Engineer: The target is the ribosomal processing cysteine protease Prp from Thermanaerovibrio, and the binder is a 63-residue minibinder.

Target sequence: MTRVTFFFKGGLIVGFEAVGHSGAAARGEDVVCAAVSTLLQALELGMIQVVGVKNPDFQVDPRKPLRRMVWGQLEGEGWRVLVETVRLSLKSLASSYPKYIVVSEVERNDLSF

Starting binder sequence: STEEFLEEMIDAVMAAKTYEEYQAIYDKVQDYVRENGEEDNPRAVQLLGEIYIMLAILEARQQ

Predicted structure:
């Protein structure tokens, strides 16, 4: 099971974390892993290279596995379109493959920017 | 073995701090997979993608 969690603060999505493999028991998990990785890379690159976030808090542990990016509170609309497109795409994927991916949202008032 | 090589590269990634260090690891992994027919290895593909994001972040900071 891959768990993708979007972090909220003040009604805005400020980051995400993805933890775990999609699952050990099913052959379909490789396709789901590839799809999740591609969507998250699009989000990460879009934040850095299109929105222009210069110093996001980015963490990766290839062994857990874990990847996490916190971009904080941003101005404008372009970042919202990017985040919502990826979030909705991941939710659609989770609806199709509920054994392999879950998407959650969590309030993180403890995060500082 | 490929597994041992990738474990060494993961250790290097987790210790790396500079653009040049990440670029060197990226190039080593690319050369290894090309020379050993491992281009489709899912672990190598994932590691290259992770390093690519680190390079993008560090490049943005230098501007």
């Amino acid at each position: 099971m891959t768990r993708v969690t979007f972090f909220f603060k003040g009604g805005l999505i400020v980051g995400f974390e993805a933890v775990g493999h999609s699952g050990a028991a099913a052959r379909g998990e490789d396709v789901v892993c590839a799809a999740v990785s591609t969507l998250l890379q699009a989000l990460e690159l879009g934040m850095i290279q299109v929105v222009g976030v210069k110093n996001p808090d980015f963490q990766v542990d290839p062994r857990k596995p874990l990847r996490r990016m916190v971009w904080g509170q941003l101005e404008g609309e372009g970042w919202r379109v990017l985040v919502e497109t990826v979030r909705l795409s991941l939710k659609s994927l989770a609806s199709s493959y509920p054994k392999y991916i879950v998407v959650s949202e969590v309030e993180r008032n403890d995060l500082s920017f | 073995s490929t597994e041992e090589f990738l474990e060494e590269m993961i250790d290097a990634v987790m210790a790396a701090k500079t653009y040049e260090e990440y670029q060197a690891i990226y190039d080593k992994v690319q050369d290894y997979v090309r020379e050993n027919g491992e281009e489709d290895n899912p672990r190598a593909v994932q590691l290259l993608g992770e390093i690519y994001i680190m390079l993008a972040i560090l490049e943005a900071r230098q501007q």

Where does the binder sit?

Analyst: Its helix 3 lies against a largely hydrophobic patch formed by target L45, I48, P56, F58 and V60, while its helix 1 meets the target loop carrying P62 and R63. All structures and binding effects here are computed predictions, not laboratory measurements.

Engineer: What does E50Q do? Binder E50 rests against target V60.

Analyst: Computed binding goes down sharply, and the variant has no reliable placement on the target. Glutamine keeps the size but removes the charge, so the acid probably matters, perhaps because target R67 is nearby.

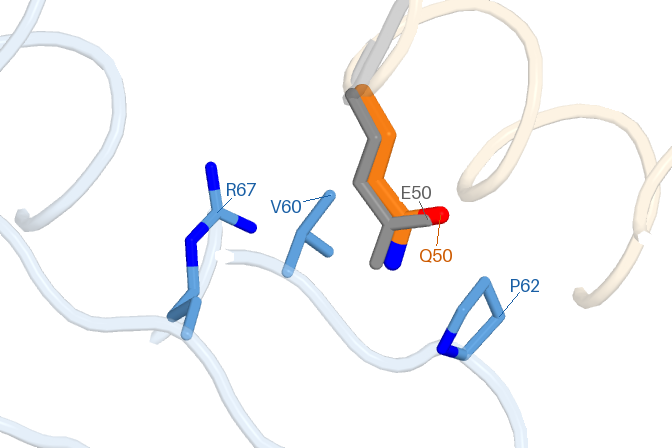
E50Q overlaid on the earlier pose, with the old side chain gray, the new one orange, and target V60, P62 and R67 blue. These views use one predicted model apiece and draw its polar contacts as dashes; some don't hold up in repeat predictions, and the text doesn't count them.

Engineer: Binder Q46 has no stable contact with the target. What about Q46Y?

Analyst: The predicted effect is negative. The tyrosine reaches target C33, A34 and S37 and hydrogen bonds to the A34 backbone. These added contacts do not explain the decline.

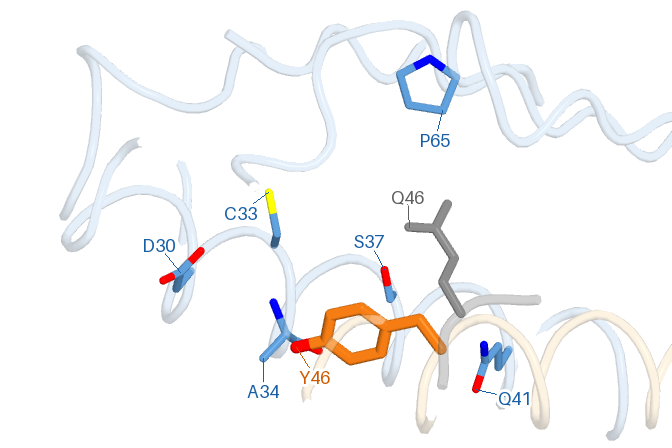
Q46Y beside target C33, A34 and S37.

Engineer: And I10M, where the isoleucine touches target P62 and R63?

Analyst: Computed binding is about level. Methionine keeps only target P62. Binder M14 and L47 gain contacts with target D61 and P62, respectively, but binder E7 loses its salt bridge to target R63, so the changes may cancel.

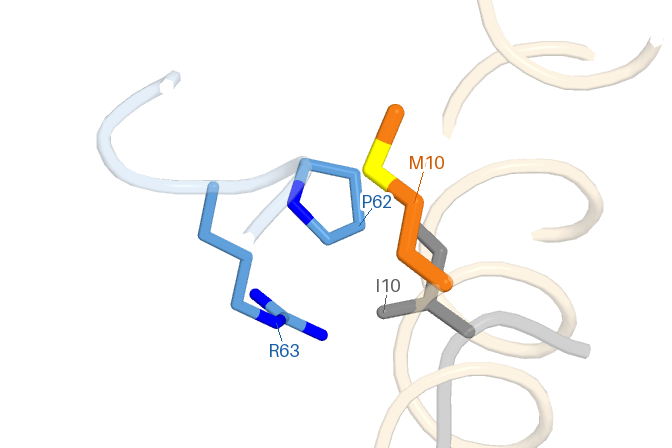
I10M with target P62 and R63.

Engineer: Binder D11 forms a salt bridge with target R63. How does D11F fare?

Analyst: It is predicted to bind far more weakly, with no dependable bound arrangement. Phenylalanine cannot supply the negative charge, which suggests that this salt bridge helps anchor helix 1.

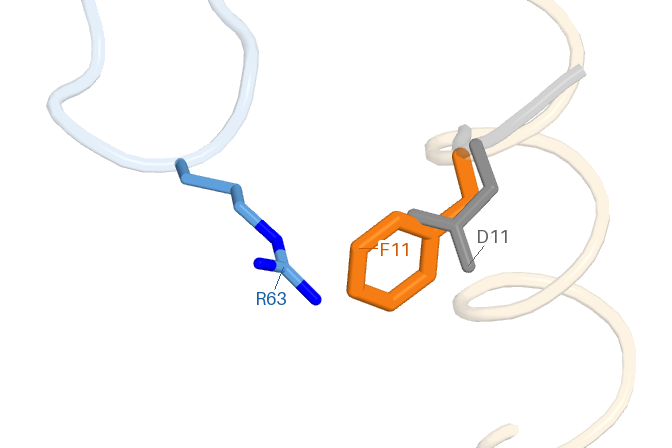
D11F next to target R63.

Engineer: What about I53V? The isoleucine sits against target E44, L45 and F58.

Analyst: Computed binding goes up, and this variant becomes the working design. Valine retains those neighbors and adds target Q41. Being one carbon smaller, it may let the helix settle closer while still covering the hydrophobic patch.

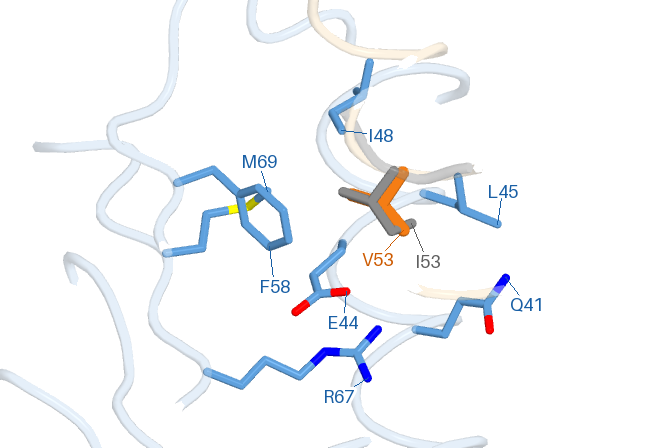
I53V among target Q41, E44, L45 and F58.

Engineer: Binder I57 contacts target I48, P56 and F58. What happens with I57L?

Analyst: The predicted effect is neutral, so I57 stays. Leucine loses target I48 but holds P56 and F58, apparently enough hydrophobic contact to serve about as well.

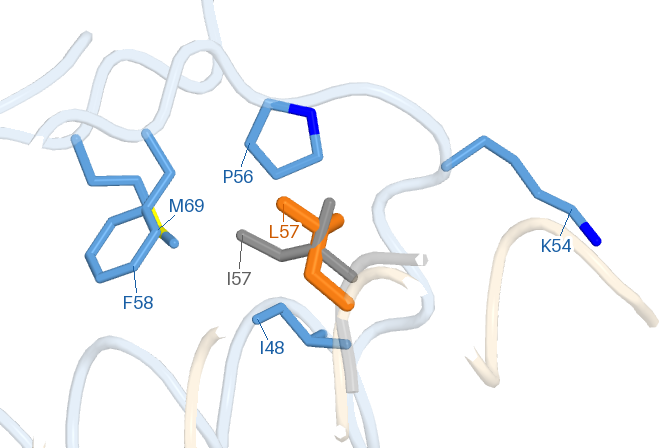
I57L near target I48, P56 and F58.

Engineer: And E50F, replacing the glutamate that lies against target V60?

Analyst: That variant is predicted to bind more weakly. The ring touches target V60, P62 and R67, while binder M14 loses target P62 and binder V53 loses target Q41. The extra surface probably fails to make up for those losses and the missing charge.

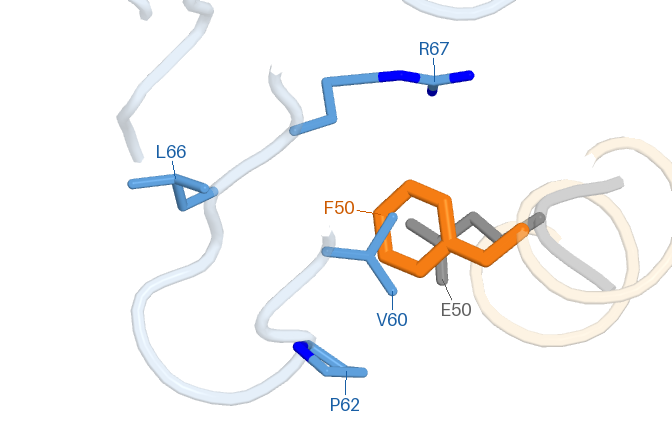
E50F with target V60, P62 and R67.

Engineer: In the working design, Q46 just grazes target C33 and S37. What does Q46V do?

Analyst: Computed binding hardly moves, and the mutation is not kept. Valine nestles against target A34 and S37, and its backbone hydrogen bonds to target Q41. Binder M14 gains target R63, while binder I57 loses target P56, possibly offsetting the gains.

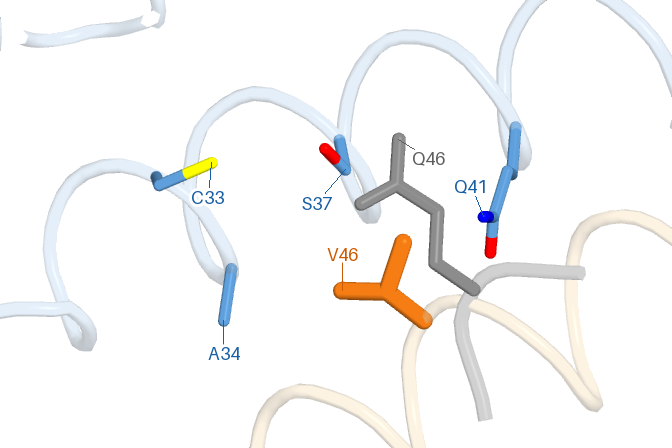
Q46V beside target A34, S37 and Q41.

Engineer: What about E7D, R43D and Q46V together? Binder E7 has a salt bridge and a backbone hydrogen bond with target R63, binder R43 brushes target R27, and binder Q46 skims target C33 and S37.

Analyst: The predicted effect is strongly positive, and all three mutations enter the working design. Binder D7 keeps the links to target R63 and adds a salt bridge to target R27. Binder D43 hydrogen bonds to the backbone of target G28, and binder V46 again meets target A34, S37 and Q41. Binder E3, M14 and P42 gain target R27, R63 and E29, respectively, though binder I57 loses target P56.

Swapping a positive charge for a negative one near target R27 plausibly helps engage that loop. Q46V alone is neutral and the other mutations are not isolated, so the credit belongs to the combination.

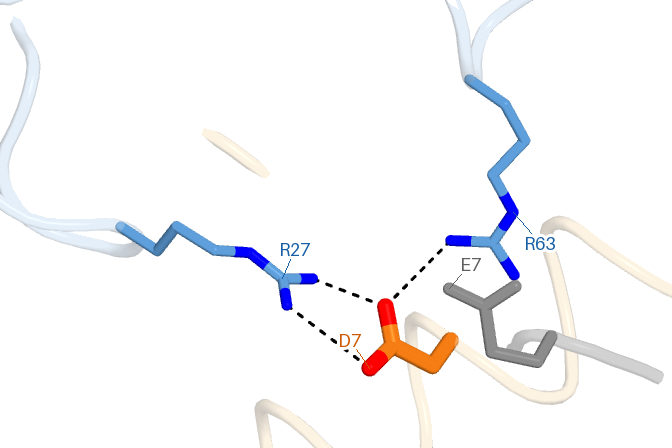
E7D with target R27 and R63.

Engineer: Binder D11 pairs with target R63, binder E50 now pairs with target R67, and binder V53 touches target Q41, E44, L45 and F58. How do D11E, E50M and V53L fare?

Analyst: Computed binding goes down steeply, leaving no trustworthy pose. Losing the acid at 50 is a plausible cause, but the longer side chains at 11 and 53 may also fit poorly.

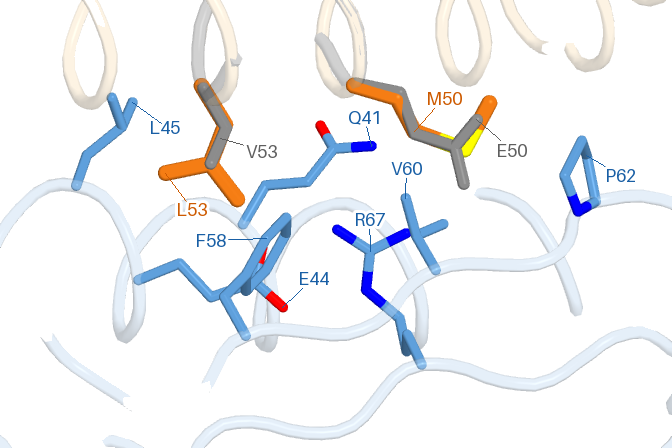
V53L and E50M overlaid on the earlier pose, with target Q41, L45, F58 and R67.

Engineer: And D7Y, D11Y and V46M? Both aspartates pair with target R63, binder D7 also with target R27, and the valine meets target A34, S37 and Q41.

Analyst: This variant is predicted to bind much more weakly, and its position on the target is uncertain. The tyrosines remove the acids facing the arginines, a likely cost, though the methionine's share cannot be separated.

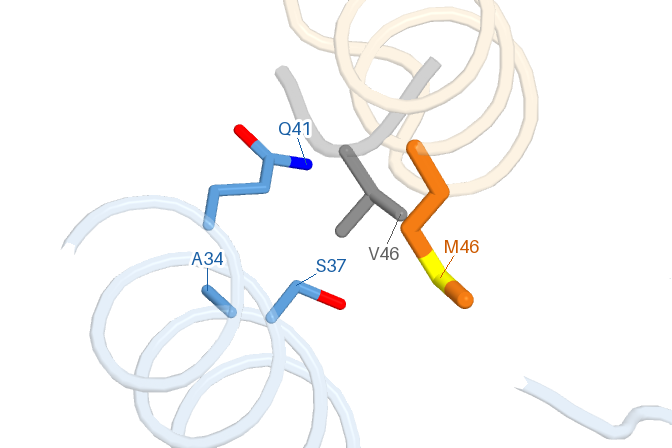
V46M near target A34, S37 and Q41.

Engineer: What about V46L, Y52L and V53Y? Binder V46 sits by target A34, S37 and Q41, binder Y52 on target L45, and binder V53 against target Q41, E44, L45 and F58.

Analyst: The predicted effect is strongly negative, and no convincing complex emerges. Tyrosine may be too bulky at 53, where valine outperforms even isoleucine, but either leucine could contribute.

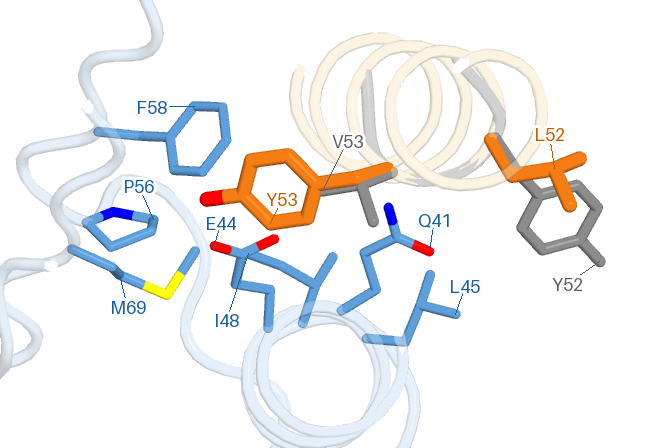
V53Y and Y52L overlaid on the earlier pose, with target E44, L45, I48 and F58.

Engineer: What does E50D do, given the glutamate's salt bridge to target R67?

Analyst: It is predicted to bind more tightly and becomes the working design. Aspartate preserves the salt bridge and adds a hydrogen bond to target Q41. The shorter side chain seems to place its carboxylate within reach of both partners.

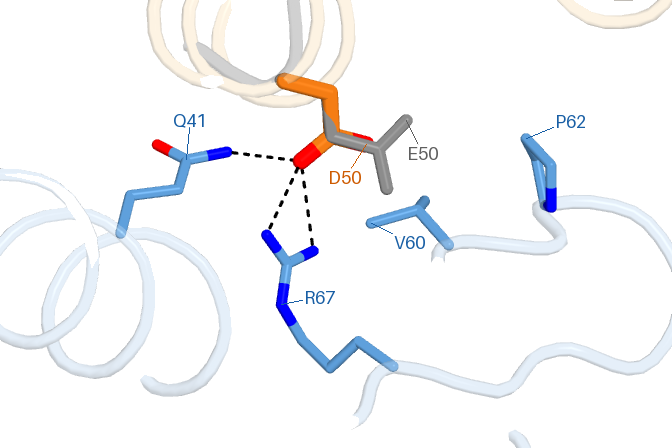
E50D with target Q41 and R67.

Engineer: How about G49Y, D50K and A56M? Binder G49 lightly touches target Q41, binder D50 bonds to target Q41 and R67, and binder A56 rests on target Q49.

Analyst: Computed binding goes down a long way, and the binder shifts. The tyrosine contacts target Q41 and L45 and hydrogen bonds to E44, the lysine lies on target F58 and V60, and the methionine keeps target Q49. Binder E3 and D7 lose their salt bridges to target R27. Charge reversal beside target R67 or new bulk at binder position 49 could drive the shift.

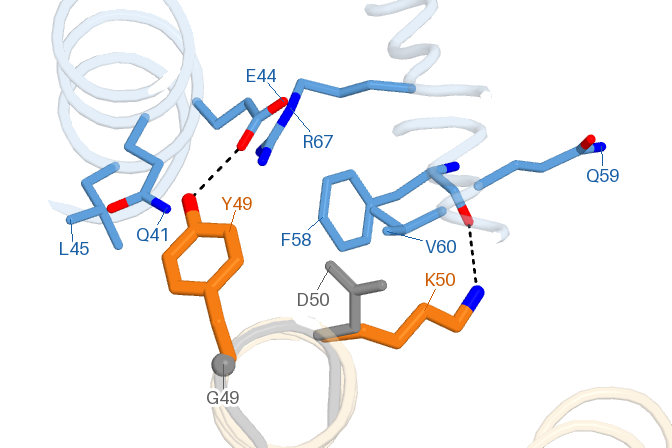
D50K and G49Y with the old binder overlaid on the new pose, near target Q41, E44, F58 and R67.

Engineer: Binder V45 makes only glancing contact with target T38. What about V45I?

Analyst: Predicted binding is essentially unchanged, so V45 stays. Isoleucine also scarcely reaches target T38, although binder P42 picks up target V31. The position appears peripheral.

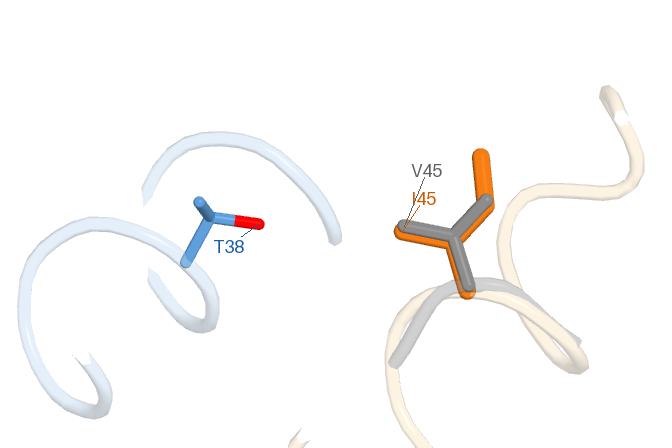
V45I beside target T38.

Engineer: And I57W, where the isoleucine now touches target I48 and F58?

Analyst: The predicted effect is neutral, and the working design stands. Tryptophan adds target P56 and binder P42 gains target V31, but binder V53 loses target E44 and binder M54 loses target F58. The ring seems to fit at some cost to its neighbors.

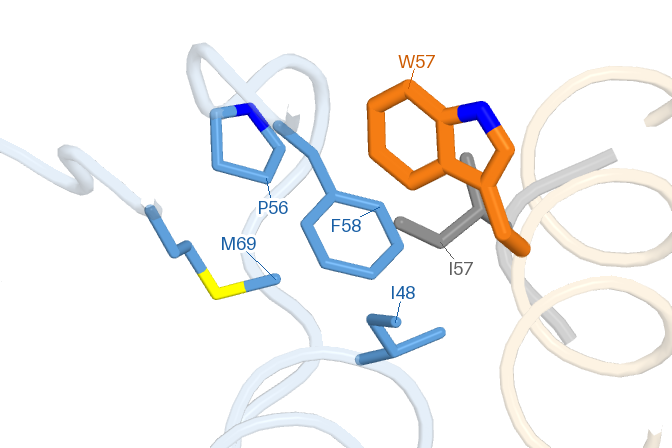
I57W against target I48, P56 and F58.

Engineer: What happens with D50N, M54L and A56E? The aspartate bonds to target Q41 and R67, the methionine touches target F58, and the alanine touches target Q49.

Analyst: Computed binding goes down. Asparagine hydrogen bonds to both partners but forms no salt bridge. Leucine keeps target F58, and glutamate touches target L45 and hydrogen bonds to Q49, while binder M14 loses target P62. The missing charge fits the other results at 50, though this variant does not isolate it.

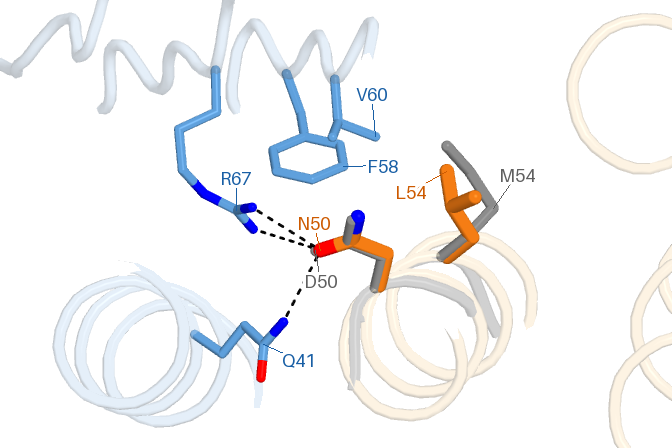
D50N and M54L with target Q41, F58 and R67.

Engineer: And N41V, P42G and R61E? Binder N41 grazes target G28, binder P42 lies along target G28, E29 and D30, and binder R61 hydrogen bonds to target N55.

Analyst: The variant is predicted to bind far more weakly. Neither the valine nor the glycine holds a stable contact, the glutamate only brushes target N55, and binder E3 and D7 let go of target R27. Proline may both stiffen the start of helix 3 and support the target loop, but the lost hydrogen bond could matter too.

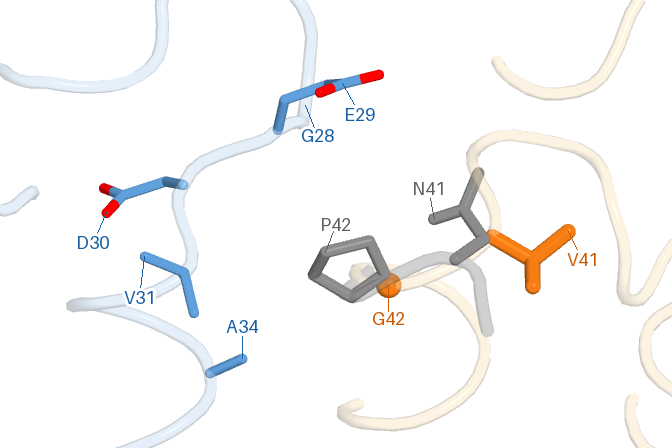
P42G and N41V near target G28, E29 and D30.

Engineer: What about D7E, V53I and A56V? Binder D7 now pairs only with target R27, binder V53 contacts target Q41, E44, L45 and F58, and binder A56 meets target Q49.

Analyst: The predicted effect is negative. The glutamate has a backbone hydrogen bond to target R63, but both it and binder E3 lose target R27. Isoleucine keeps the same neighbors, and the new valine adds target L45 and I48. The lost salt bridges may outweigh that packing, and V53I also undoes an earlier gain.

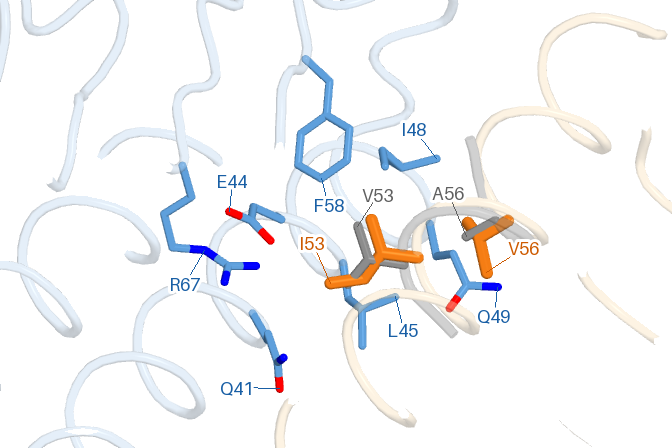
V53I and A56V among target L45, I48, Q49 and F58.

Engineer: Which design comes out best overall?

Analyst: The one carrying E7D, R43D, Q46V, E50D and I53V. It has a confidently modelled interface and is predicted to bind far more tightly than the start.

Final sequence: STEEFLDEMIDAVMAAKTYEEYQAIYDKVQDYVRENGEEDNPDAVVLLGDIYVMLAILEARQQ

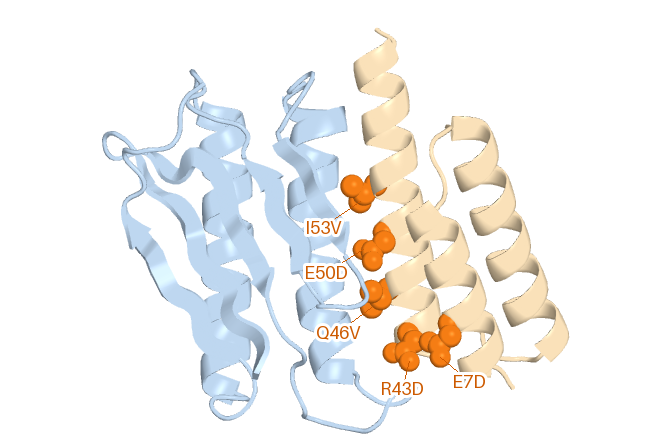
The final complex, with the target pale blue, the binder pale orange and the side chains that differ from the start as orange spheres.

Engineer: What does this target want from a binder?

Analyst: The predictions favor acids facing its arginines: binder E3 and D7 at target R27, binder D11 at target R63, and binder D50 at target R67. Single mutations support this at 11 and 50, and at 50 aspartate does better than glutamate. Near target G28, they favor binder P42 and D43, with V46 against target A34 and S37, though that evidence comes from combined mutations.

Over target L45, I48 and F58, they favor a hydrophobic helix face with a compact valine at binder position 53, while 57 accepts isoleucine, leucine or tryptophan. They argue against removing or reversing the interface acids, placing tyrosine at 46 or enlarging 53. Touching more of the target does not by itself improve predicted binding.